# Editing a minibinder against an archaeal UspA domain

The binder covered a strand of the target, a UspA domain-containing protein from a Thermoprotei archaeon, along with the helices and loops on either side. This surface mixed hydrophobic side chains, charged groups and exposed backbone. All structures and outcomes were computed, and no statement about binding was checked by experiment.

Target sequence: MRILTVVSESSSKSIKLAVELAKLTRGSLVFMYVLRRGVVRGRRVCIDALVPAEEGIQVHAPFSGLFKRLTVAAFEKLEECLALAREEGVEAKVVVCEGEYAPTVAEEARKGYDLVVLSYVKLDKPLREVLERITAPALLVKEAYPD

Starting binder, 88 residues: MIKIPYATPEEIEGGYGLAPKNDKDKPFFFVLSNGKLYGVELEYDEDDNLKPAEEISPELQKEMQEAFDKNPNLKEIVEALKKYEEEN

Every edit was made in the binder. Each design was compared with the parent sequence, the best found up to that point, which was kept unless a replacement is stated.

## Glutamate 13 to aspartate

Aspartate at position 13 scored level with the parent sequence. In the binder's first helix, Glu13 had packed against target Lys142 and formed a salt bridge with it. The shorter acid gave up the packing but kept the bridge, suggesting that charge mattered more than reach.

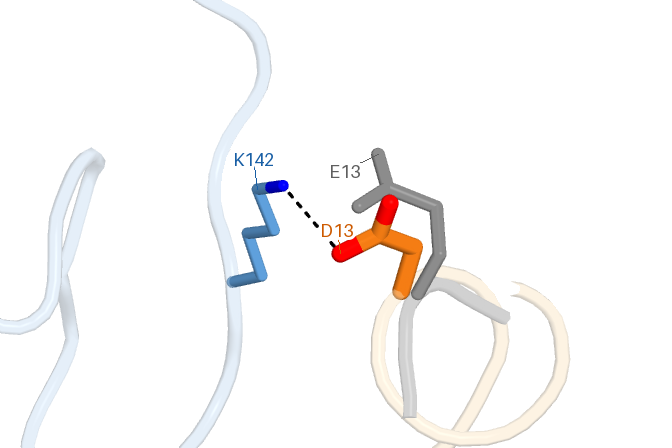
Glutamate 13 to aspartate beside target Lys142, with the old side chain gray, the new one orange and the target blue. The close-ups each come from a single predicted structure, whose polar contacts are dashed; a bond that most other predictions lack is treated as absent in the text.

## Asparagine 73 to tyrosine, tyrosine 84 to glutamine, glutamate 87 to alanine

These third-helix edits brought a large predicted loss, with no reliable placement of the binder. Asn73 had rested on target Met1, and Tyr84 on target Leu17 and Glu20. Removing Glu87 should have eased repulsion with target Glu20, but losing the ring at 84 or adding bulk at 73 may have outweighed that.

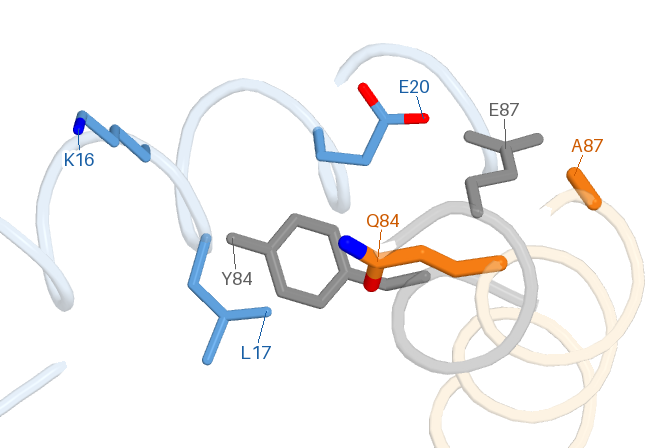
Tyrosine 84 to glutamine and glutamate 87 to alanine, overlaid on the parent pose near target Lys16, Leu17 and Glu20.

## Aspartate 48 to phenylalanine, asparagine 73 to glutamine, leucine 81 to lysine

This combination was predicted to destabilize the complex, and its pose was uncertain. Phenylalanine could not reproduce the salt bridge from fourth-strand Asp48 to target Arg128. Lysine put a charge where Leu81 had nestled against target Leu17, Leu21 and Leu139. Either could have been costly, as could lengthening residue 73 beside target Met1.

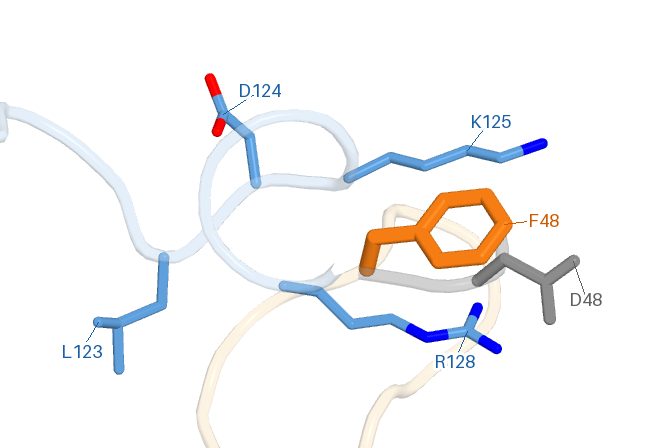
Aspartate 48 to phenylalanine, overlaid on the parent pose near target Lys125 and Arg128.

## Lysine 21 to arginine

Arginine in this binder loop made no appreciable predicted difference. Lys21 had lain against target Thr135 and Ala136, whereas Arg21 touched Thr135 and hydrogen-bonded to its backbone. Binder Leu50 gained packing on target Leu123, but binder Asp48 lost a backbone hydrogen bond to target Arg128, perhaps evening the balance.

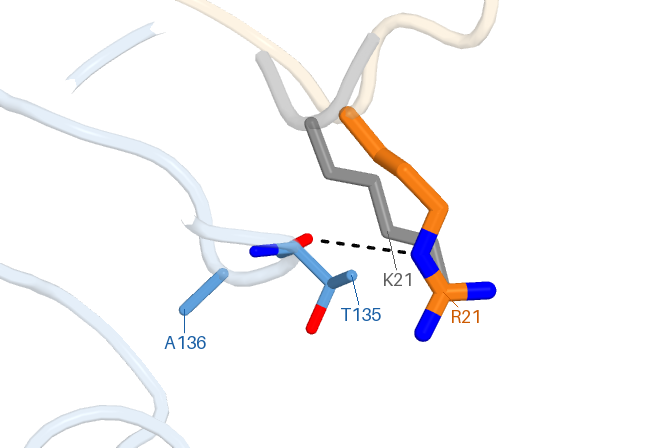
Lysine 21 to arginine beside target Thr135 and Ala136.

## Glutamate 11 to glutamine

Glutamine at position 11 scored above the parent sequence and was carried forward. Neither side chain at this first-helix site made a lasting target contact, so the benefit had no direct explanation. Elsewhere, binder Asp48 and Leu50 gained packing on target Lys125 and Leu123, respectively, while binder Leu18 lost it on target Leu139.

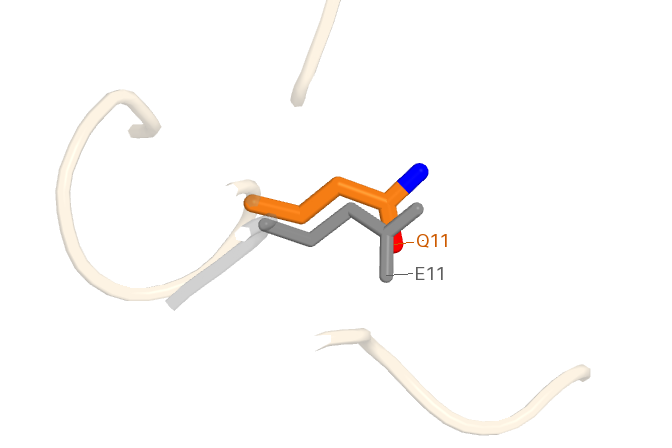
Glutamate 11 to glutamine, with no target residue near enough to draw.

## Tyrosine 84 to arginine

Arginine at position 84 was expected to hurt. It kept tyrosine's contacts with target Leu17 and Glu20 and added a salt bridge to the latter. However, binder Leu81 lost its packing on target Leu139, although binder Leu18 regained it. An exposed ion pair may have been poor compensation for a less hydrophobic side chain.

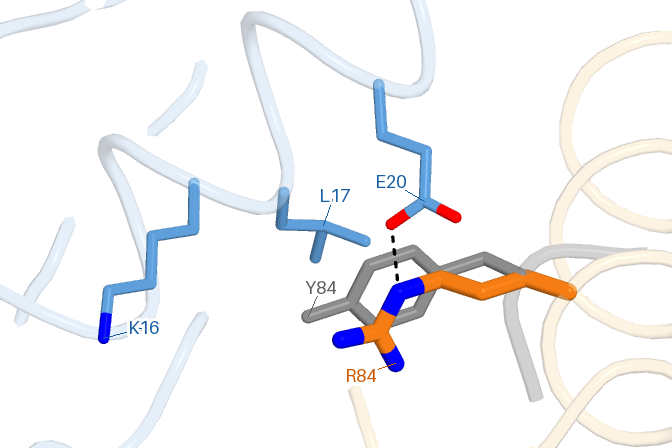
Tyrosine 84 to arginine beside target Lys16, Leu17 and Glu20.

## Tyrosine 16 to glutamate, asparagine 73 to serine

The pair scored below the parent sequence. First-strand Tyr16 had covered target Leu17, whereas glutamate only grazed target Tyr120 and Leu140 through Lys142. Ser73 hydrogen-bonded to target Asp114, whose backbone Asn73 had engaged in this parent. The binder shifted, gaining contacts around target Ile134 but losing the Glu13 salt bridge and the backbone pairing of its Ala19 with target Ala138.

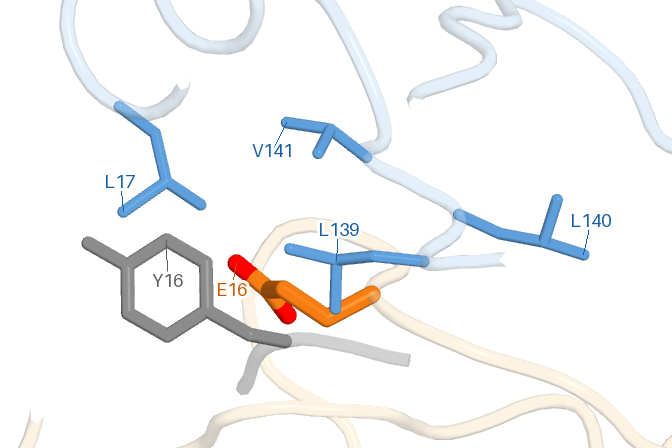
Tyrosine 16 to glutamate near target Leu17, Leu140 and Val141.

## Leucine 42 to lysine

Lysine at position 42 was predicted neither to help nor to hurt. Leu42, on the binder's third strand, had only brushed target Leu123, and lysine made no persistent contact. Gains and losses elsewhere apparently cancelled, consistent with a peripheral site.

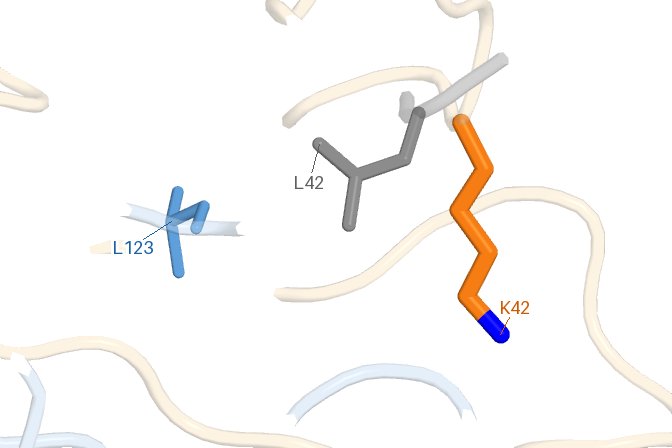
Leucine 42 to lysine near target Leu123.

## Glutamate 13 to tryptophan, tyrosine 16 to methionine, glutamate 76 to arginine

This design scored far below the parent sequence and gave no dependable pose. It removed the acid paired with target Lys142 and the ring on target Leu17, and reversed a third-helix charge beside target Met1 and Thr25. Their separate effects were unresolved.

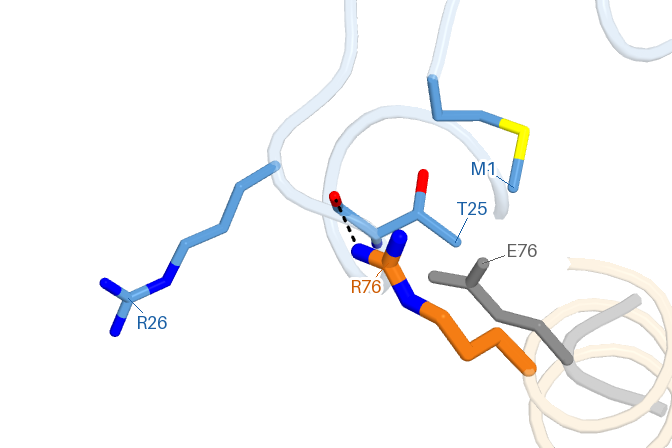
Glutamate 76 to arginine near target Met1, Thr25 and Arg26.

## Glutamate 13 to proline

Proline at position 13 produced a predicted loss. The salt bridge to target Lys142 disappeared, and packing by binder Asp48 and Leu50 also receded. Given that aspartate had been tolerated, the missing charge was a likely cause, although proline may also have disturbed the helix.

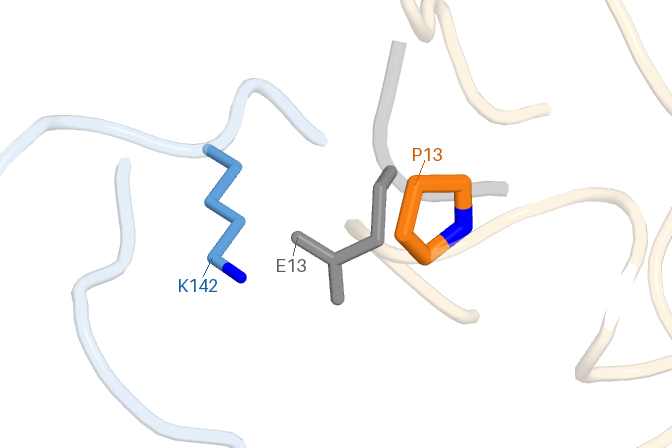
Glutamate 13 to proline beside target Lys142.

## Glycine 17 to isoleucine, alanine 19 to lysine

These first-strand edits were predicted to stabilize the complex, and both entered the parent sequence. The backbone hydrogen bonds to target Leu140 and Ala138 survived. Ile17 added packing on target Leu123 and Leu140, which glycine could not supply. Lys19 lay against target Leu131 and Ala138 and hydrogen-bonded to the backbone of target Ala136, while binder Phe29 moved its contact from target Leu140 to Leu131. Fuller coverage of this hydrophobic patch probably helped, though neither edit was tested alone.

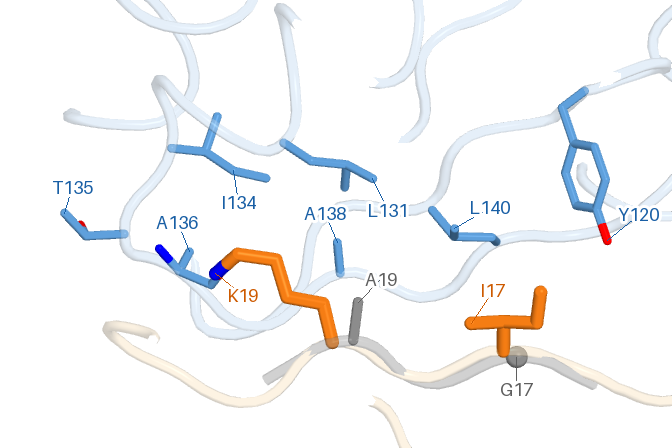
Glycine 17 to isoleucine and alanine 19 to lysine near target Leu131, Ala136, Ala138 and Leu140.

## Leucine 18 to lysine

Lysine at position 18 caused a large predicted loss, leaving the binder without a credible pose. Leu18 had packed on target Leu139 from the middle of the pairing strand. A charge in that hydrophobic setting would be costly to shield from water, which likely explained the result.

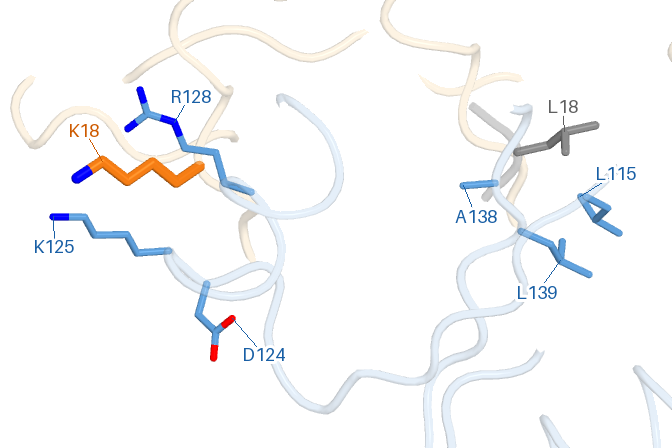
Leucine 18 to lysine, overlaid on the parent pose near target Leu115, Ala138 and Leu139.

## Isoleucine 17 to threonine, alanine 80 to asparagine, leucine 81 to methionine

Together these were expected to hurt severely, and no trustworthy pose emerged. Threonine and asparagine brought polar groups to sites that had faced leucines: target Leu123 and Leu140 for Ile17, and target Leu24 for Ala80. Methionine also reshaped the side chain packed on target Leu17, Leu21 and Leu139. No single edit could be blamed.

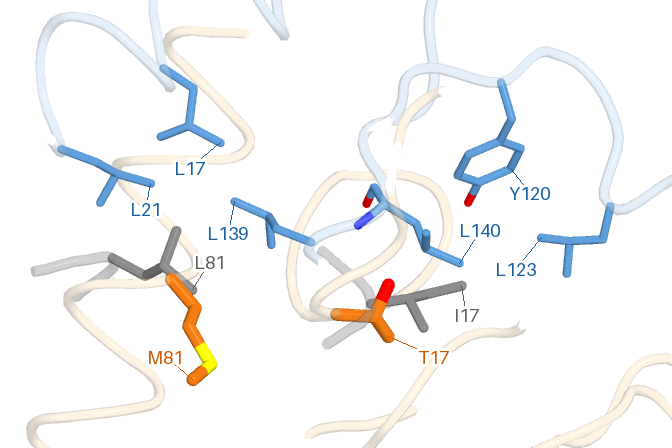
Isoleucine 17 to threonine and leucine 81 to methionine, overlaid on the parent pose near target Leu17, Leu21, Leu123, Leu139 and Leu140.

## Phenylalanine 29 to histidine, tyrosine 84 to isoleucine

The design scored about even with the parent sequence. On the second strand, His29 made only glancing contact with target Leu131, where phenylalanine had packed. Ile84 retained target Leu17 and Glu20 and also reached Leu21 and Leu24. The effects may have offset, but position 84 did not appear to require a ring.

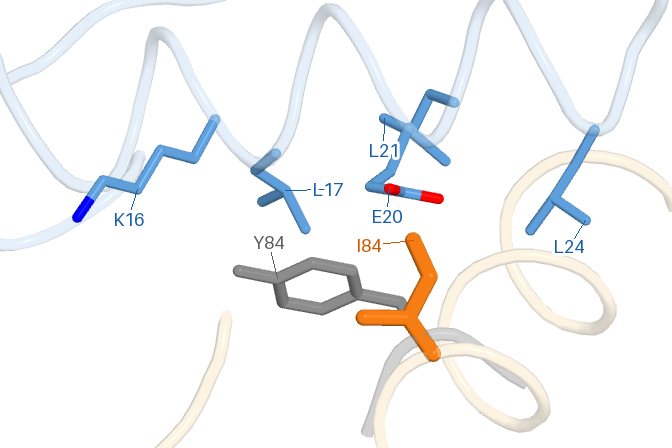
Tyrosine 84 to isoleucine beside target Leu17, Glu20, Leu21 and Leu24.

## Glutamate 13 to serine, methionine 64 to glutamate, glutamate 76 to lysine

This set was predicted to destabilize the complex. Ser13 offered target Lys142 a hydrogen bond in place of a salt bridge, and Lys76 largely lost glutamate's packing on target Met1 and Thr25. Second-helix residue 64 had no sustained target contact before or after, so any effect there was probably indirect.

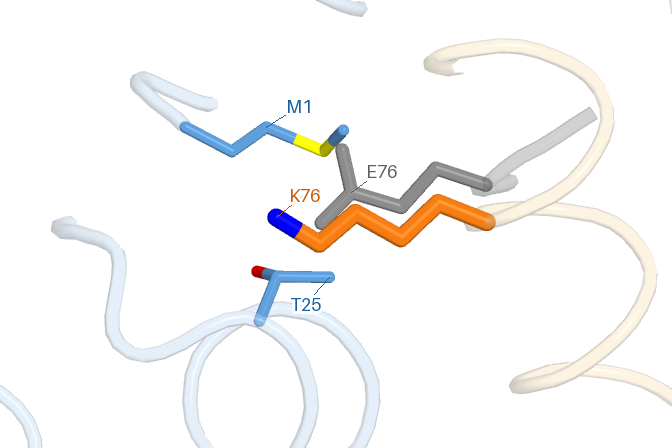
Glutamate 76 to lysine beside target Met1 and Thr25.

## Glutamate 13 to aspartate, isoleucine 17 to proline, asparagine 49 to methionine

A steep predicted loss followed, with the pose left undetermined. Aspartate had been tolerated earlier, casting suspicion on the other edits. Proline lacks the amide hydrogen for strand pairing, which Ile17 had made with target Leu140. Fourth-strand Asn49 had packed on target Asp124 and hydrogen-bonded to the backbone of Lys125, a polar role ill suited to methionine.

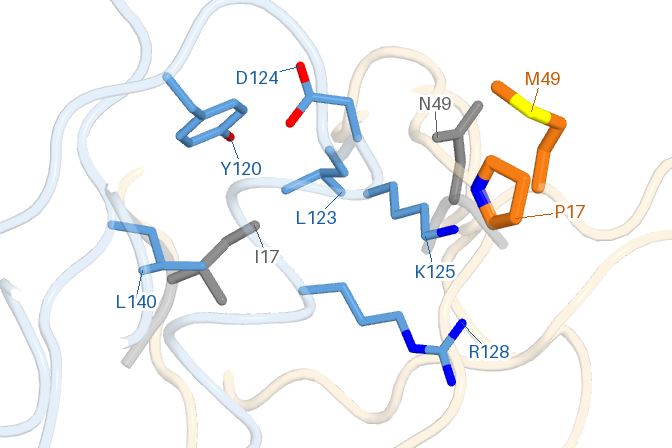
Isoleucine 17 to proline and asparagine 49 to methionine, overlaid on the parent pose near target Asp124, Lys125 and Leu140.

## Isoleucine 17 to proline, glutamate 76 to lysine

The pair scored far below the parent sequence, again without a convincing pose. Lys76, beside target Met1 and Thr25, had appeared earlier in a design that stayed docked. Broken strand pairing between Pro17 and target Leu140 was therefore the likelier cause, though it was not isolated.

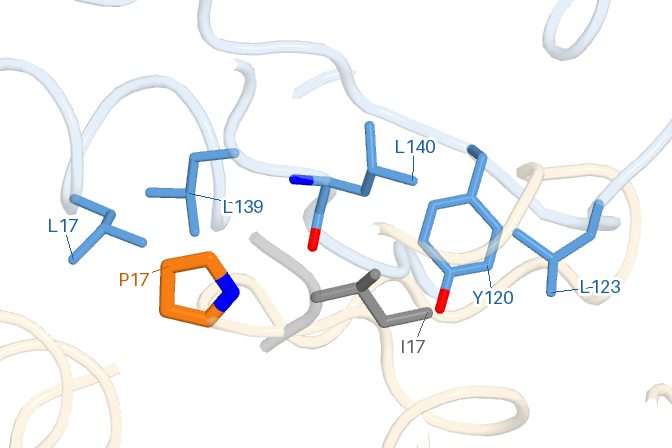
Isoleucine 17 to proline, overlaid on the parent pose near target Leu123, Leu139 and Leu140.

## Isoleucine 12 to valine, lysine 21 to arginine, leucine 50 to methionine

These edits gave a predicted gain and were adopted. Fourth-strand Met50 kept leucine's backbone hydrogen bond to target Leu123 and its packing on Leu123 and Arg128, while extending to target Leu127 and Leu131. First-helix Val12 skimmed target Tyr120, as isoleucine had, and also Leu123. Arg21 rested on target Pro137, just as lysine had. Methionine's reach was a plausible but unproven source of the gain.

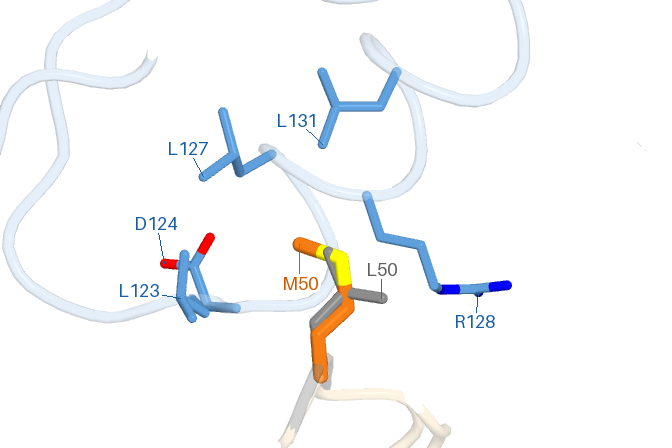
Leucine 50 to methionine beside target Leu123, Leu127, Arg128 and Leu131.

## The final design

The best design scored far above the start and had a confidently predicted interface. It carried Gln11, Val12, Ile17, Lys19, Arg21 and Met50.

Final sequence: MIKIPYATPEQVEGGYILKPRNDKDKPFFFVLSNGKLYGVELEYDEDDNMKPAEEISPELQKEMQEAFDKNPNLKEIVEALKKYEEEN

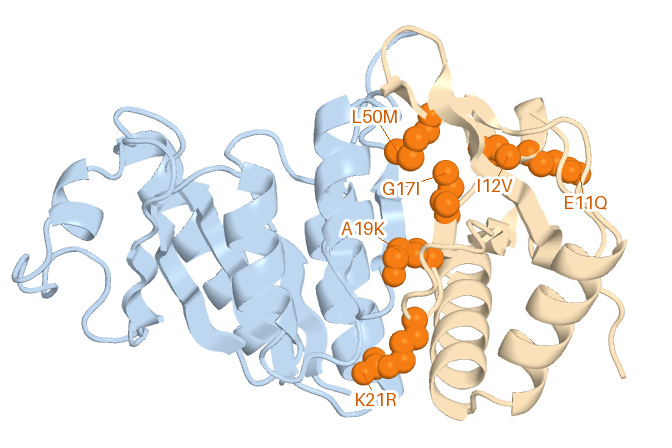
The final complex, with the target pale blue, the binder pale orange and the side chains changed from the start as orange spheres.

## What the predictions favored

The predictions favored a binder strand paired with target Ala138 and Leu140, with a hydrophobic side chain such as isoleucine at 17, leucine at 18 and a long side chain such as lysine at 19. Methionine at binder position 50 extended coverage of the neighboring target leucines. On the other flank, the best design set Tyr16, Ala80, Leu81 and Tyr84 against the leucine-rich target helix, and isoleucine appeared acceptable at 84.

Around this core, the models favored an acid at binder position 13 for target Lys142, and retained binder Asp48 and Asn49 near target Lys125 and Arg128. Neutral glutamine was preferred to glutamate at 11 for unclear reasons.

The clearest edits to avoid were lysine at 18, proline at 13 and arginine at 84. Proline at 17, a positive charge at 76, and polar replacements at 16, 17, 80 or 81 also accompanied predicted losses, though only in combination with other edits.